User: Which surface of the target, a CbrC family protein from Pseudomonadota, does this 94-residue minibinder cover?

Target: MNPDTLIPLVEAADALDSNSRLLRMFELEPLIAAEPDSPEKHRVLARVYAALGRYQSAFTHFQAAANRQDPQERADFAYLQNLAQSYGDDKQRAERPLPITPELKASLPAFKYCPDPLASGIFRTQEKAVACDCCQRDTHVFYTHPFYSYDDINALCPECIAGGRAAEELEGEFVIRDDVSQAIGKAQQDELCLRTPSYSSWQEAQWADHCGDYCAFVGYAGWEDLQRQGIAEGIEWLGSQPETEERLYIRSSGSMVGCLFRCLHCGQHILHVDLD

Starting binder: MDEEERFMERLRKILKKLKLDEDTIEQLMEVIEEIFEEVEESDDDEDTDKKLIRRFRSELSKIKGISFEDKKQLRNQVRFLVRVLRKEKKKKKD

Predicted starting complex, target first:
């Protein structure tokens, strides 16, 4: 398979939800790596490794291909060099994820405030099972962090989260109760803090509320994706509103991350920007 | 101070899972210990705690091979444990 046929596949993978994108990039990596060496191969691998969170690997490949005379490629070089120096390679993404099928989605418990934890990437998947730290059963779908407790955890299965067993037995919270709106009732606070998988953030996690209830966490979002979906124009901001020019730097990962919420009662989208 | 000792051991376990060399683990544990000591010695002050967490962020950024998700986890755990230490200190005074 030559690079001309692989480039459209990588571009299509970039448009997928978080876990489906990860799986597709994981599948494409060995196919692209098997191609004869060329600058195009290295550029495509750089995109794949960056999507896998392997920024040192991405930079190494881009460095091999970069045209120093092209101003855009000089900018990309500096950008990837900074990411590689700041973050390196994510070693925890070495295991192959599972396909996100309707059957897999249907097998999970419902989460009021996190309705699609597979698409958002809040739950990880892998072919190699891990043991749930709460019930000790093997699971292929699991949650790793945040979890605010005295004891360390590696993985929690979806059932132990939804049923509240993890929070009770491990004496922890997924969202810190003091950090969420106190105007909303105890039953909703308990559901959010004790039975909802949370999103990962650089700063203290903010949880949007609207219409007298907490919002549902939809996922991480880049500004361009929100524009394509028609959501950006009507967006409400949780906290500081960035200037129009700064919004272009809001990405679904990295140092400036869009955290997208939706009101369960009126459908209003609310965006929180989380900064490193 | 069973709580602080428990927290230090927990953070050491997290760091060992990152497969960092022992010298790097000890360097980070020394920074964490200094932060916890400052929490014990200072008044509960949001600006002070923000500066301590920013210092941990700075020291963590000097270490290569830690992914951004692992950096988030470490920073969030240190931040949480500082909050718990502040609450325990306040309970003893009340």
């Amino acid at each position: 398979m030559n690079p001309d046929t692989l480039i459209p596949l990588v571009e299509a993978a970039d448009a997928l939800d978080s876990n489906s994108r990860l799986l597709r990039m994981f599948e494409l990596e060995p196919l692209i790596a098997a191609e004869p060496d060329s600058p195009e191969k290295h550029r495509v691998l750089a995109r794949v490794y960056a999507a896998l969170g392997r920024y040192q690997s991405a930079f190494t490949h881009f460095q091999a291909a970069a045209n120093r005379q092209d101003p855009q490629e000089r900018a990309d070089f500096a950008y990837l060099q900074n990411l590689a120096q700041s973050y390196g390679d994510d070693k925890q993404r070495a295991e192959r994820p599972l396909p996100i099928t309707p059957e897999l989605k249907a097998s999970l418990p419902a989460f009021k405030y996190c309705p699609d934890p597979l698409a958002s990437g809040i739950f990880r998947t892998q072919e190699k099972a891990v043991a749930c730290d709460c019930c000790q059963r093997d699971t292929h779908v699991f949650y790793t962090h945040p979890f605010y407790s005295y004891d360390d955890i590696n993985a929690l299965c979806p059932e132990c989260i939804a049923g509240g067993r993890a929070a009770e037995e491990l004496e922890g919270e997924f969202v810190i109760r003091d950090d969420v709106s106190q105007a909303i009732g105890k039953a909703q606070q308990d559901e959010l803090c004790l039975r909802t998988p949370s999103y990962s953030s650089w700063q203290e996690a903010q949880w949007a509320d609207h219409c007298g209830d907490y919002c549902a966490f939809v996922g991480y979002a880049g500004w361009e994706d929100l524009q394509r979906q028609g959501i950006a124009e009507g967006i409400e901001w949780l906290g500081s509103q960035p200037e129009t020019e700064e919004r272009l730097y809001i990405r679904s990962s990295g140092s400036m991350v869009g955290c997208l919420f939706r009101c369960l009662h009126c459908g209003q989208h609310i965006l929180h920007v989380d900064l490193d | 101070m069973d709580e602080e000792e428990r927290f230090m051991e927990r953070l050491r376990k997290i760091l060992k899972k990152l497969k960092l060399d022992e010298d790097t683990i000890e360097q980070l544990m020394e920074v964490i210990e200094e932060i916890f000591e400052e929490v014990e010695e200072s008044d509960d002050d949001e600006d002070t705690d923000k500066k301590l967490i920013r210092r941990f962020r700075s020291e963590l950024s000097k270490i290569k091979g830690i992914s951004f998700e692992d950096k988030k986890q470490l920073r969030n755990q240190v931040r949480f444990l500082v909050r718990v230490l502040r609450k325990e200190k306040k309970k003893k005074k009340d």

Expert: Mostly loops rich in aromatic and acidic residues. The binder's helix 1 lies against target Tyr150 through Asn154, while helix 4 runs across target His145 through Tyr150 and Ser200 through Glu204. All structures and binding effects here are computed, not measured.

User: Each round alters the best design so far. Does changing the binder's lysine 72 to leucine make it a stronger binder?

Expert: No, it is predicted to be far weaker. Lys72 lies along target Ser200, Ser201 and Trp202, and with leucine the binder cannot be placed reliably. A shorter, branched, uncharged side chain may suit this partly polar loop poorly.

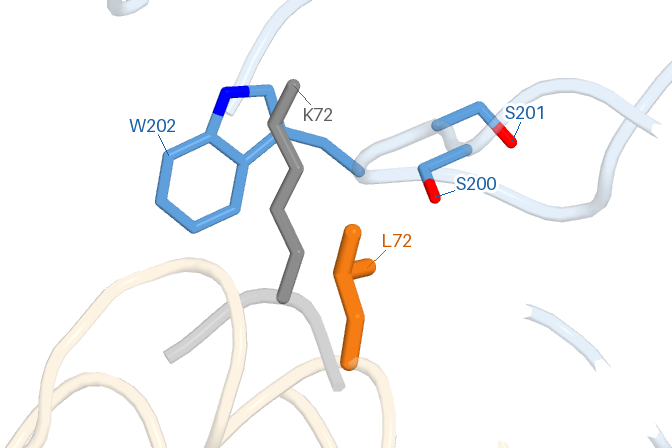
Lysine 72 to leucine, with the old side chain gray, the new one orange, and target Ser200, Ser201 and Trp202 blue. Throughout, dashed lines are the polar contacts of just the one model drawn; the text counts only contacts that most of the models share.

User: Would glutamate 3 to aspartate, arginine 10 to glutamine, arginine 57 to glutamate and lysine 87 to threonine be a step backward?

Expert: Yes, predicted binding worsens greatly. Positions 57 and 87 lose their salt bridges to target Asp276 and Asp178. Gln10 keeps hydrogen bonds to the target backbone at Ser149 and Tyr150 but not Asp151, and position 3 had little contact to lose. Removing positive charge opposite an acidic surface plausibly hurts, though no single substitution can be blamed.

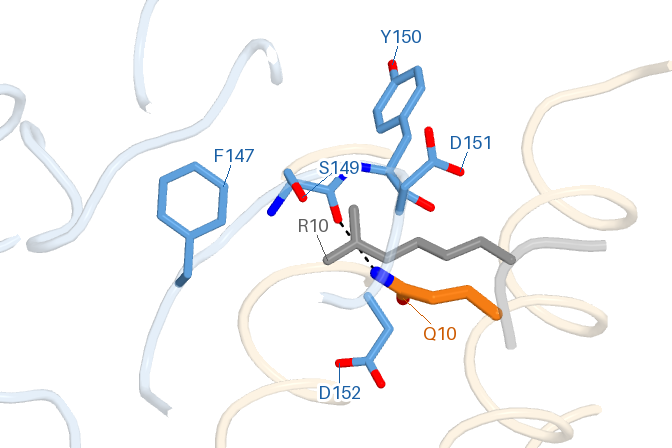
Arginine 10 to glutamine, beside target Ser149 through Asp152.

User: Is combining lysine 17 to serine, phenylalanine 68 to lysine, arginine 83 to lysine and lysine 87 to glycine a gain or a loss?

Expert: Seemingly a large loss, with no dependable binding position predicted. Originally, Lys17, Arg83 and Lys87 pair with target Asp152, Asp179 and Asp178, and Phe68 rests against target Tyr87 and Trp202. Disturbing all these contacts together may be too much.

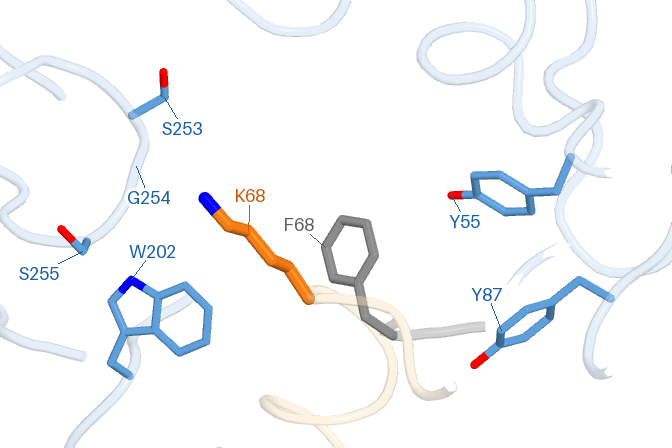
Phenylalanine 68 to lysine, near target Tyr87 and Trp202.

User: For lysine 72 to methionine, which way does binding move?

Expert: Downward: predicted binding deteriorates sharply. Met72 still touches target Trp202 but leaves Ser200 and Ser201. The binder shifts, and its Arg10 loses hydrogen bonds to the target backbone while its Arg75 gains some. Since leucine also fails, lysine's charged tip probably matters as well as its hydrocarbon stem.

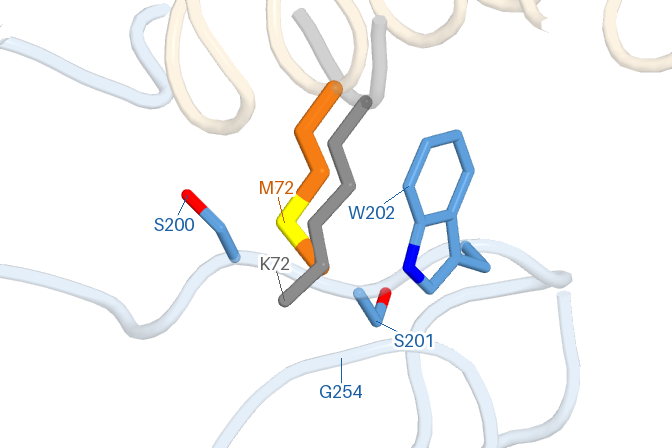
Lysine 72 to methionine, beside target Ser200, Ser201 and Trp202.

User: Do arginine 6 to phenylalanine, arginine 10 to glutamate, lysine 17 to leucine and glycine 65 to asparagine enhance binding?

Expert: No, they greatly reduce predicted binding, and no convincing complex emerges. Arg6, Arg10 and Lys17 normally meet the target loop carrying Tyr150, Asp151 and Asp152, whereas Gly65 only grazes target Lys91. Stripping those positive charges and adding an acid could turn attraction into repulsion.

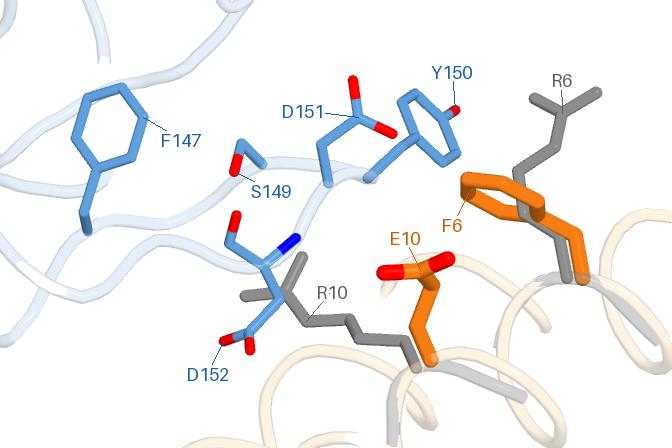
Arginine 10 to glutamate and arginine 6 to phenylalanine, overlaid on the earlier pose near target Tyr150 through Asp152.

User: If built, would a variant with arginine 10 to asparagine, glutamate 69 to lysine, phenylalanine 80 to tryptophan and lysine 87 to methionine beat the best design so far?

Expert: Probably not; it is predicted to fall far short. The substitutions touch Arg10's hydrogen bonds to the target backbone, Glu69's to target His145 and Ser200, Phe80's seat on target Tyr148, and Lys87's pairing with target Asp178. The variant's placement is too uncertain to show which matters. The starting design stays.

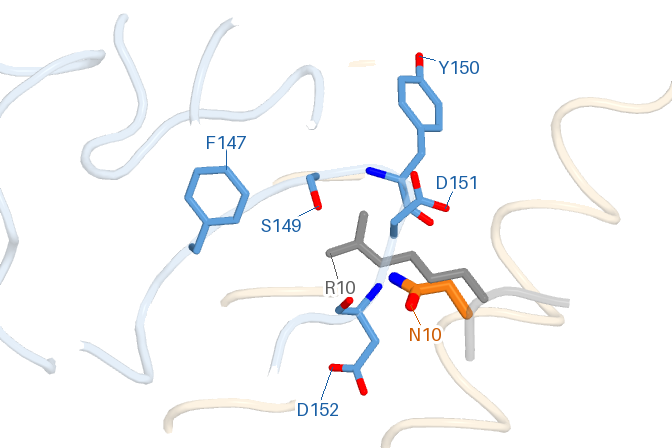
Arginine 10 to asparagine, beside target Ser149 through Asp152.

User: Is the glutamine 73 to asparagine variant a stronger binder?

Expert: Yes, it is predicted to be stronger, and it becomes the best design so far. Both amides sit against target His145, but asparagine is one carbon shorter. That may let helix 4 settle more snugly, since binder Phe68, Lys71 and Asn76 gain contacts with target Ser253, Tyr87 and Tyr148, respectively.

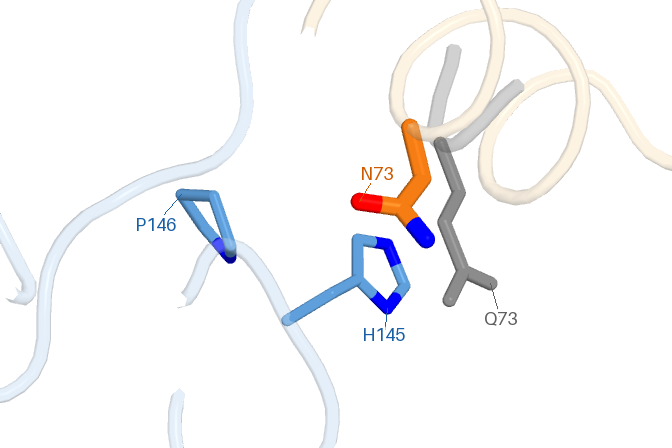
Glutamine 73 to asparagine, beside target His145 and Pro146.

User: Would valine 84 to methionine be a step backward?

Expert: No, the prediction is more like standing still. Either side chain leans from helix 4 onto target Tyr150, and methionine's extra length finds no new partner. Valine stays.

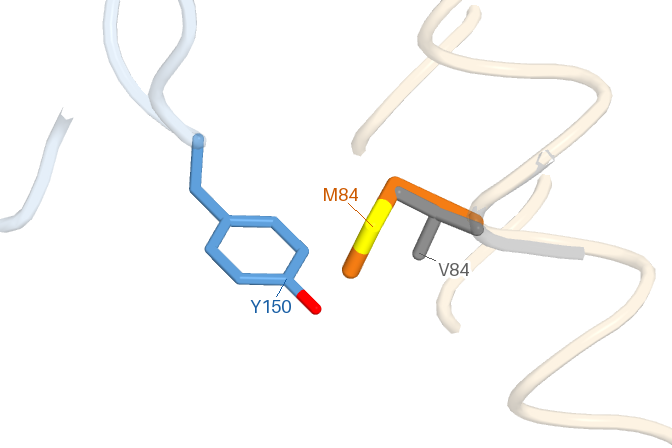
Valine 84 to methionine, beside target Tyr150.

User: Are arginine 10 to isoleucine, arginine 57 to tyrosine, asparagine 73 to leucine and phenylalanine 80 to tryptophan together a gain or a loss?

Expert: A large predicted loss. Ile10 remains against the target but loses arginine's backbone hydrogen bond to target Ser149, and Tyr57 gives up the salt bridge to target Asp276. Leu73 still meets target His145, while Trp80 adds target Tyr150, Ile176 and Glu173. The binder shifts, and the broader contact apparently cannot offset the lost polar interactions.

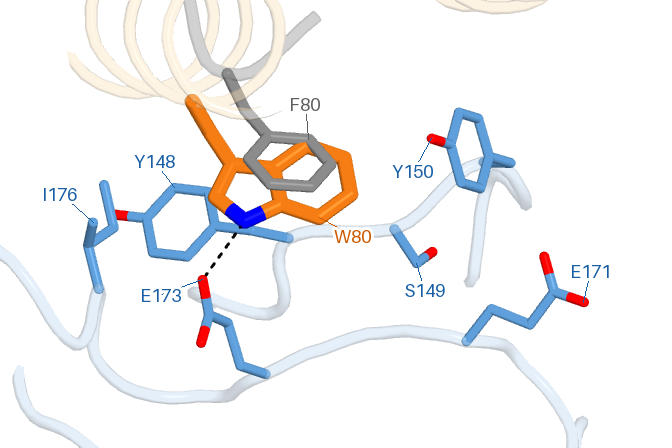
Phenylalanine 80 to tryptophan, among target Tyr148, Tyr150, Glu173 and Ile176.

User: In which direction does phenylalanine 80 to histidine move binding?

Expert: Neither, by prediction. Histidine keeps a ring against target Tyr148 and trades target Ser149 for Ile176. Binder Glu3 gains a hold on target Tyr150 as binder Val84 loses one, so the changes may cancel. Phenylalanine is retained.

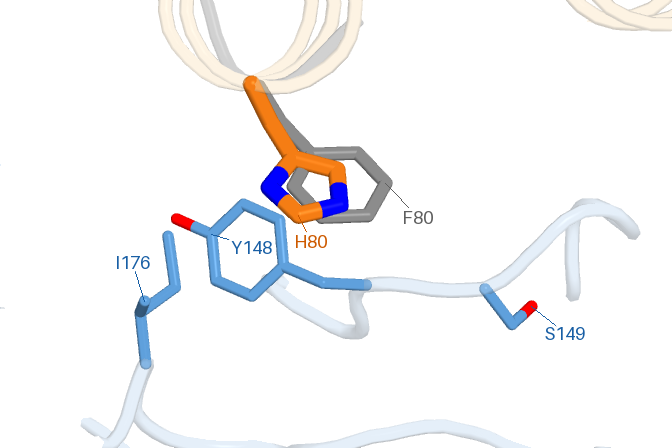
Phenylalanine 80 to histidine, near target Tyr148, Ser149 and Ile176.

User: Does serine 67 to valine enhance binding?

Expert: No, it reduces predicted binding and is dropped. Ser67, in the loop before helix 4, only brushes target Tyr87. Valine finds target Tyr55, but binder Phe68 parts from target Tyr87 and Ser253, and binder Arg10 from target Asp151. The new hydrophobic contact may come at the expense of the wider fit.

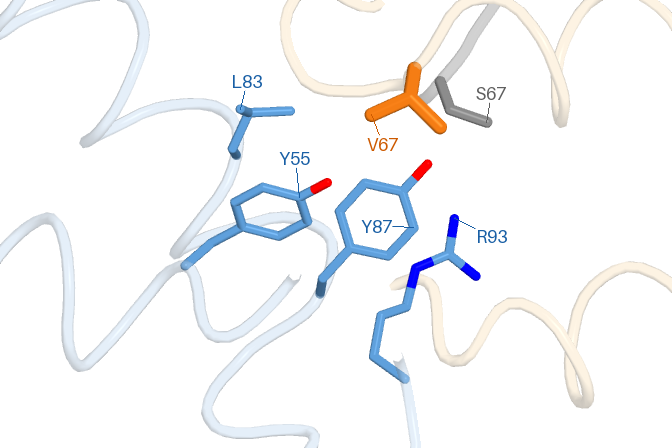
Serine 67 to valine near target Tyr55 and Tyr87, with the old binder overlaid on the new pose.

User: If built, would the phenylalanine 68 to aspartate variant beat the best design so far?

Expert: Most likely, yes: predicted binding improves, and the substitution is carried forward. Phe68, early in helix 4, touches target Tyr87, Trp202 and Ser253, whereas aspartate keeps only Trp202. The contacts do not explain the gain, but the large ring is evidently dispensable.

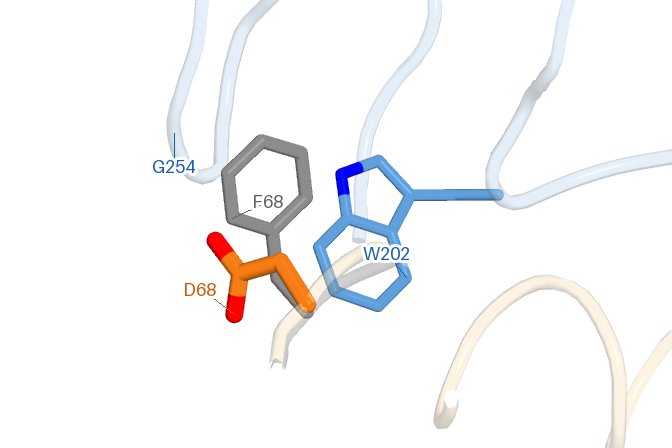
Phenylalanine 68 to aspartate near target Trp202 and Gly254, with the old binder overlaid on the new pose.

User: Do phenylalanine 7 to leucine, lysine 17 to arginine, aspartate 68 to valine and arginine 83 to leucine make a stronger binder?

Expert: Yes, it is predicted to be stronger, and all four are kept. Leu7 stays on target Tyr150. Arg17 preserves the bonds to target Asp152 and Asn154 and now also lies against the latter. Val68 reaches target Tyr87 as well as Trp202, while Leu83 gives up the salt bridge to target Asp179. The binder shifts, and its Arg6 pairs with target Asp151. The credit belongs to the set as a whole.

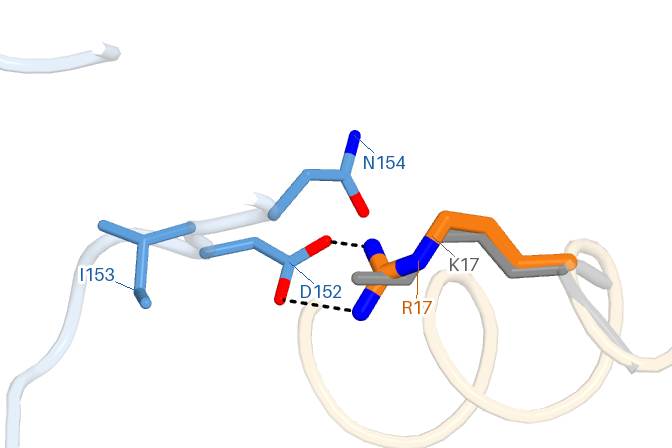
Lysine 17 to arginine near target Asp152 through Asn154, with the old binder overlaid on the new pose.

User: Would arginine 10 to glutamate, glutamate 69 to leucine, lysine 71 to leucine and leucine 83 to isoleucine be a step backward?

Expert: Yes, modelled binding worsens. Glu10 loses arginine's salt bridge to target Asp152 and puts negative charge beside target Asp151. Leu69 loses hydrogen bonds to target His145 and Ser200, and Leu71 loses that to the backbone of target Ser86. Ile83 settles against target Ile176, but repulsion and lost polar contacts probably outweigh this.

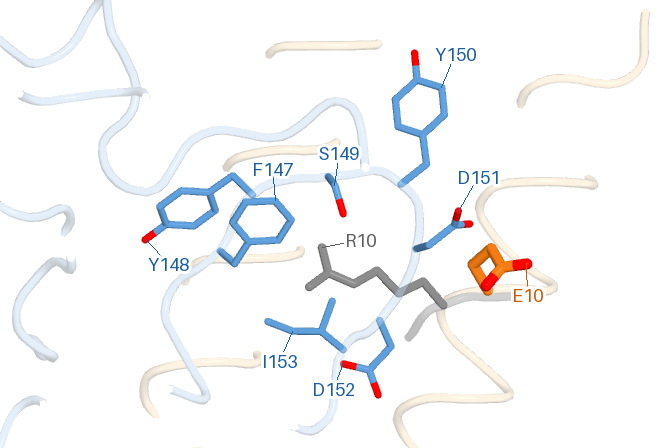
Arginine 10 to glutamate, beside target Tyr150 through Asp152.

User: Is arginine 10 to valine alone a gain or a loss?

Expert: Seemingly neither; the prediction is a wash, so arginine stays. Valine loses the backbone hydrogen bonds and salt bridge yet still touches target Asp151 and Asp152. New bonds from binder Asn76 to target Glu204 and binder Lys87 to target Asp178 may compensate. This round cautions against blaming earlier failures simply on losing Arg10.

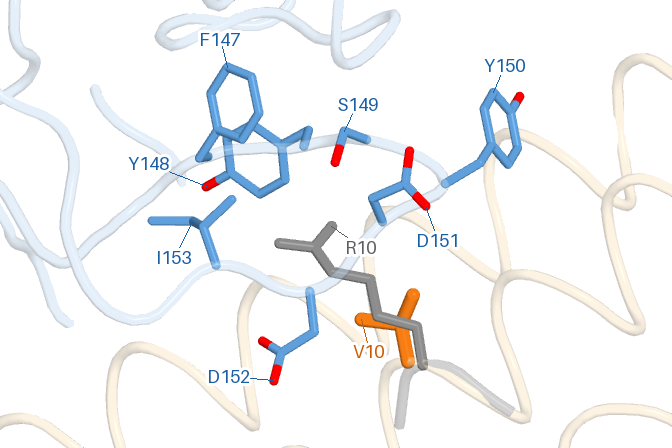
Arginine 10 to valine, beside target Phe147 through Ile153.

User: Which way does binding go with arginine 6 to lysine, arginine 10 to isoleucine, arginine 17 to serine and lysine 71 to arginine?

Expert: Steeply downward in the prediction, which finds no settled arrangement. The replaced arginines all form salt bridges with target Asp151 or Asp152, and Lys71 fits against target Ser86, Tyr87 and Trp202. Helix 1 may tolerate losing one arginine but not all three, although position 71 could also contribute.

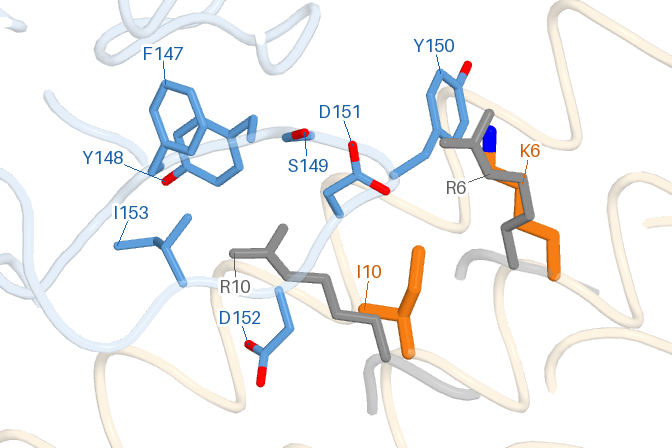
Arginine 10 to isoleucine and arginine 6 to lysine, overlaid on the earlier pose near target Tyr150 through Asp152.

User: If built, would a variant with arginine 10 to glycine, arginine 75 to leucine, asparagine 76 to leucine and glutamine 77 to proline beat the best design so far?

Expert: Probably not; it is expected to fall far short. Gly10 and Pro77 lose hydrogen bonds to the target backbone around Phe147. The leucines find target Trp202, Pro146 and Tyr148 but sacrifice polar bonds to target Ser201, Gln203 and Glu204, and the binder shifts. Glycine and proline may also destabilize their helices.

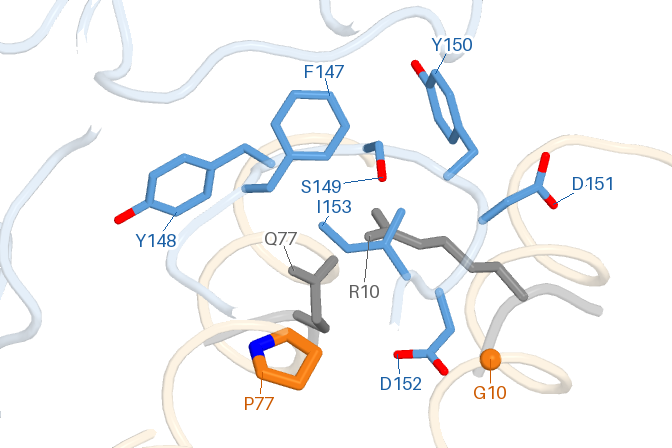
Arginine 10 to glycine and glutamine 77 to proline, near target Phe147 through Ile153.

User: Which design comes out best overall?

Expert: The one carrying Leu7, Arg17, Val68, Asn73 and Leu83. It is predicted to bind far better than the start, with a confidently modelled interface.

Final binder: MDEEERLMERLRKILKRLKLDEDTIEQLMEVIEEIFEEVEESDDDEDTDKKLIRRFRSELSKIKGISVEDKKNLRNQVRFLVLVLRKEKKKKKD

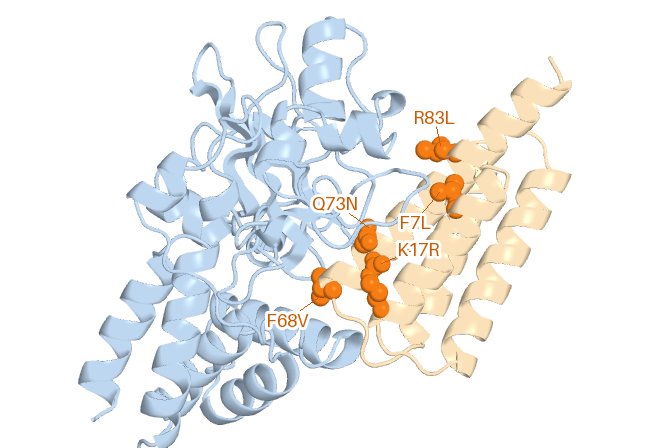
The final complex, with the target pale blue, the binder pale orange, and side chains that differ from the start as orange spheres.

User: What does this target want from a binder?

Expert: The predictions favor a largely polar helix 4. The clearest evidence supports Lys72 along target Ser200 through Trp202 and the short amide of Asn73 against target His145. Less directly, it supports hydrogen-bonding side chains at binder positions 69, 71, 76 and 77. In the final model, binder Arg57, Arg75 and Arg79 also pair with target acids.

On helix 1, the predictions favor positive charge at positions 6 and 17, facing target Asp151 and Asp152, though these were only changed in groups. Binder position 10 accepts arginine or valine. Hydrophobic side chains at binder positions 7 and 84 cover target Tyr150, either phenylalanine or histidine at 80 suits target Tyr148, and 68 needs no aromatic ring.

They disfavor leucine or methionine at binder position 72 and valine at 67. Combinations that strip several positive charges, place an acid at 10, or put glycine and proline into the contacting helices also fare poorly.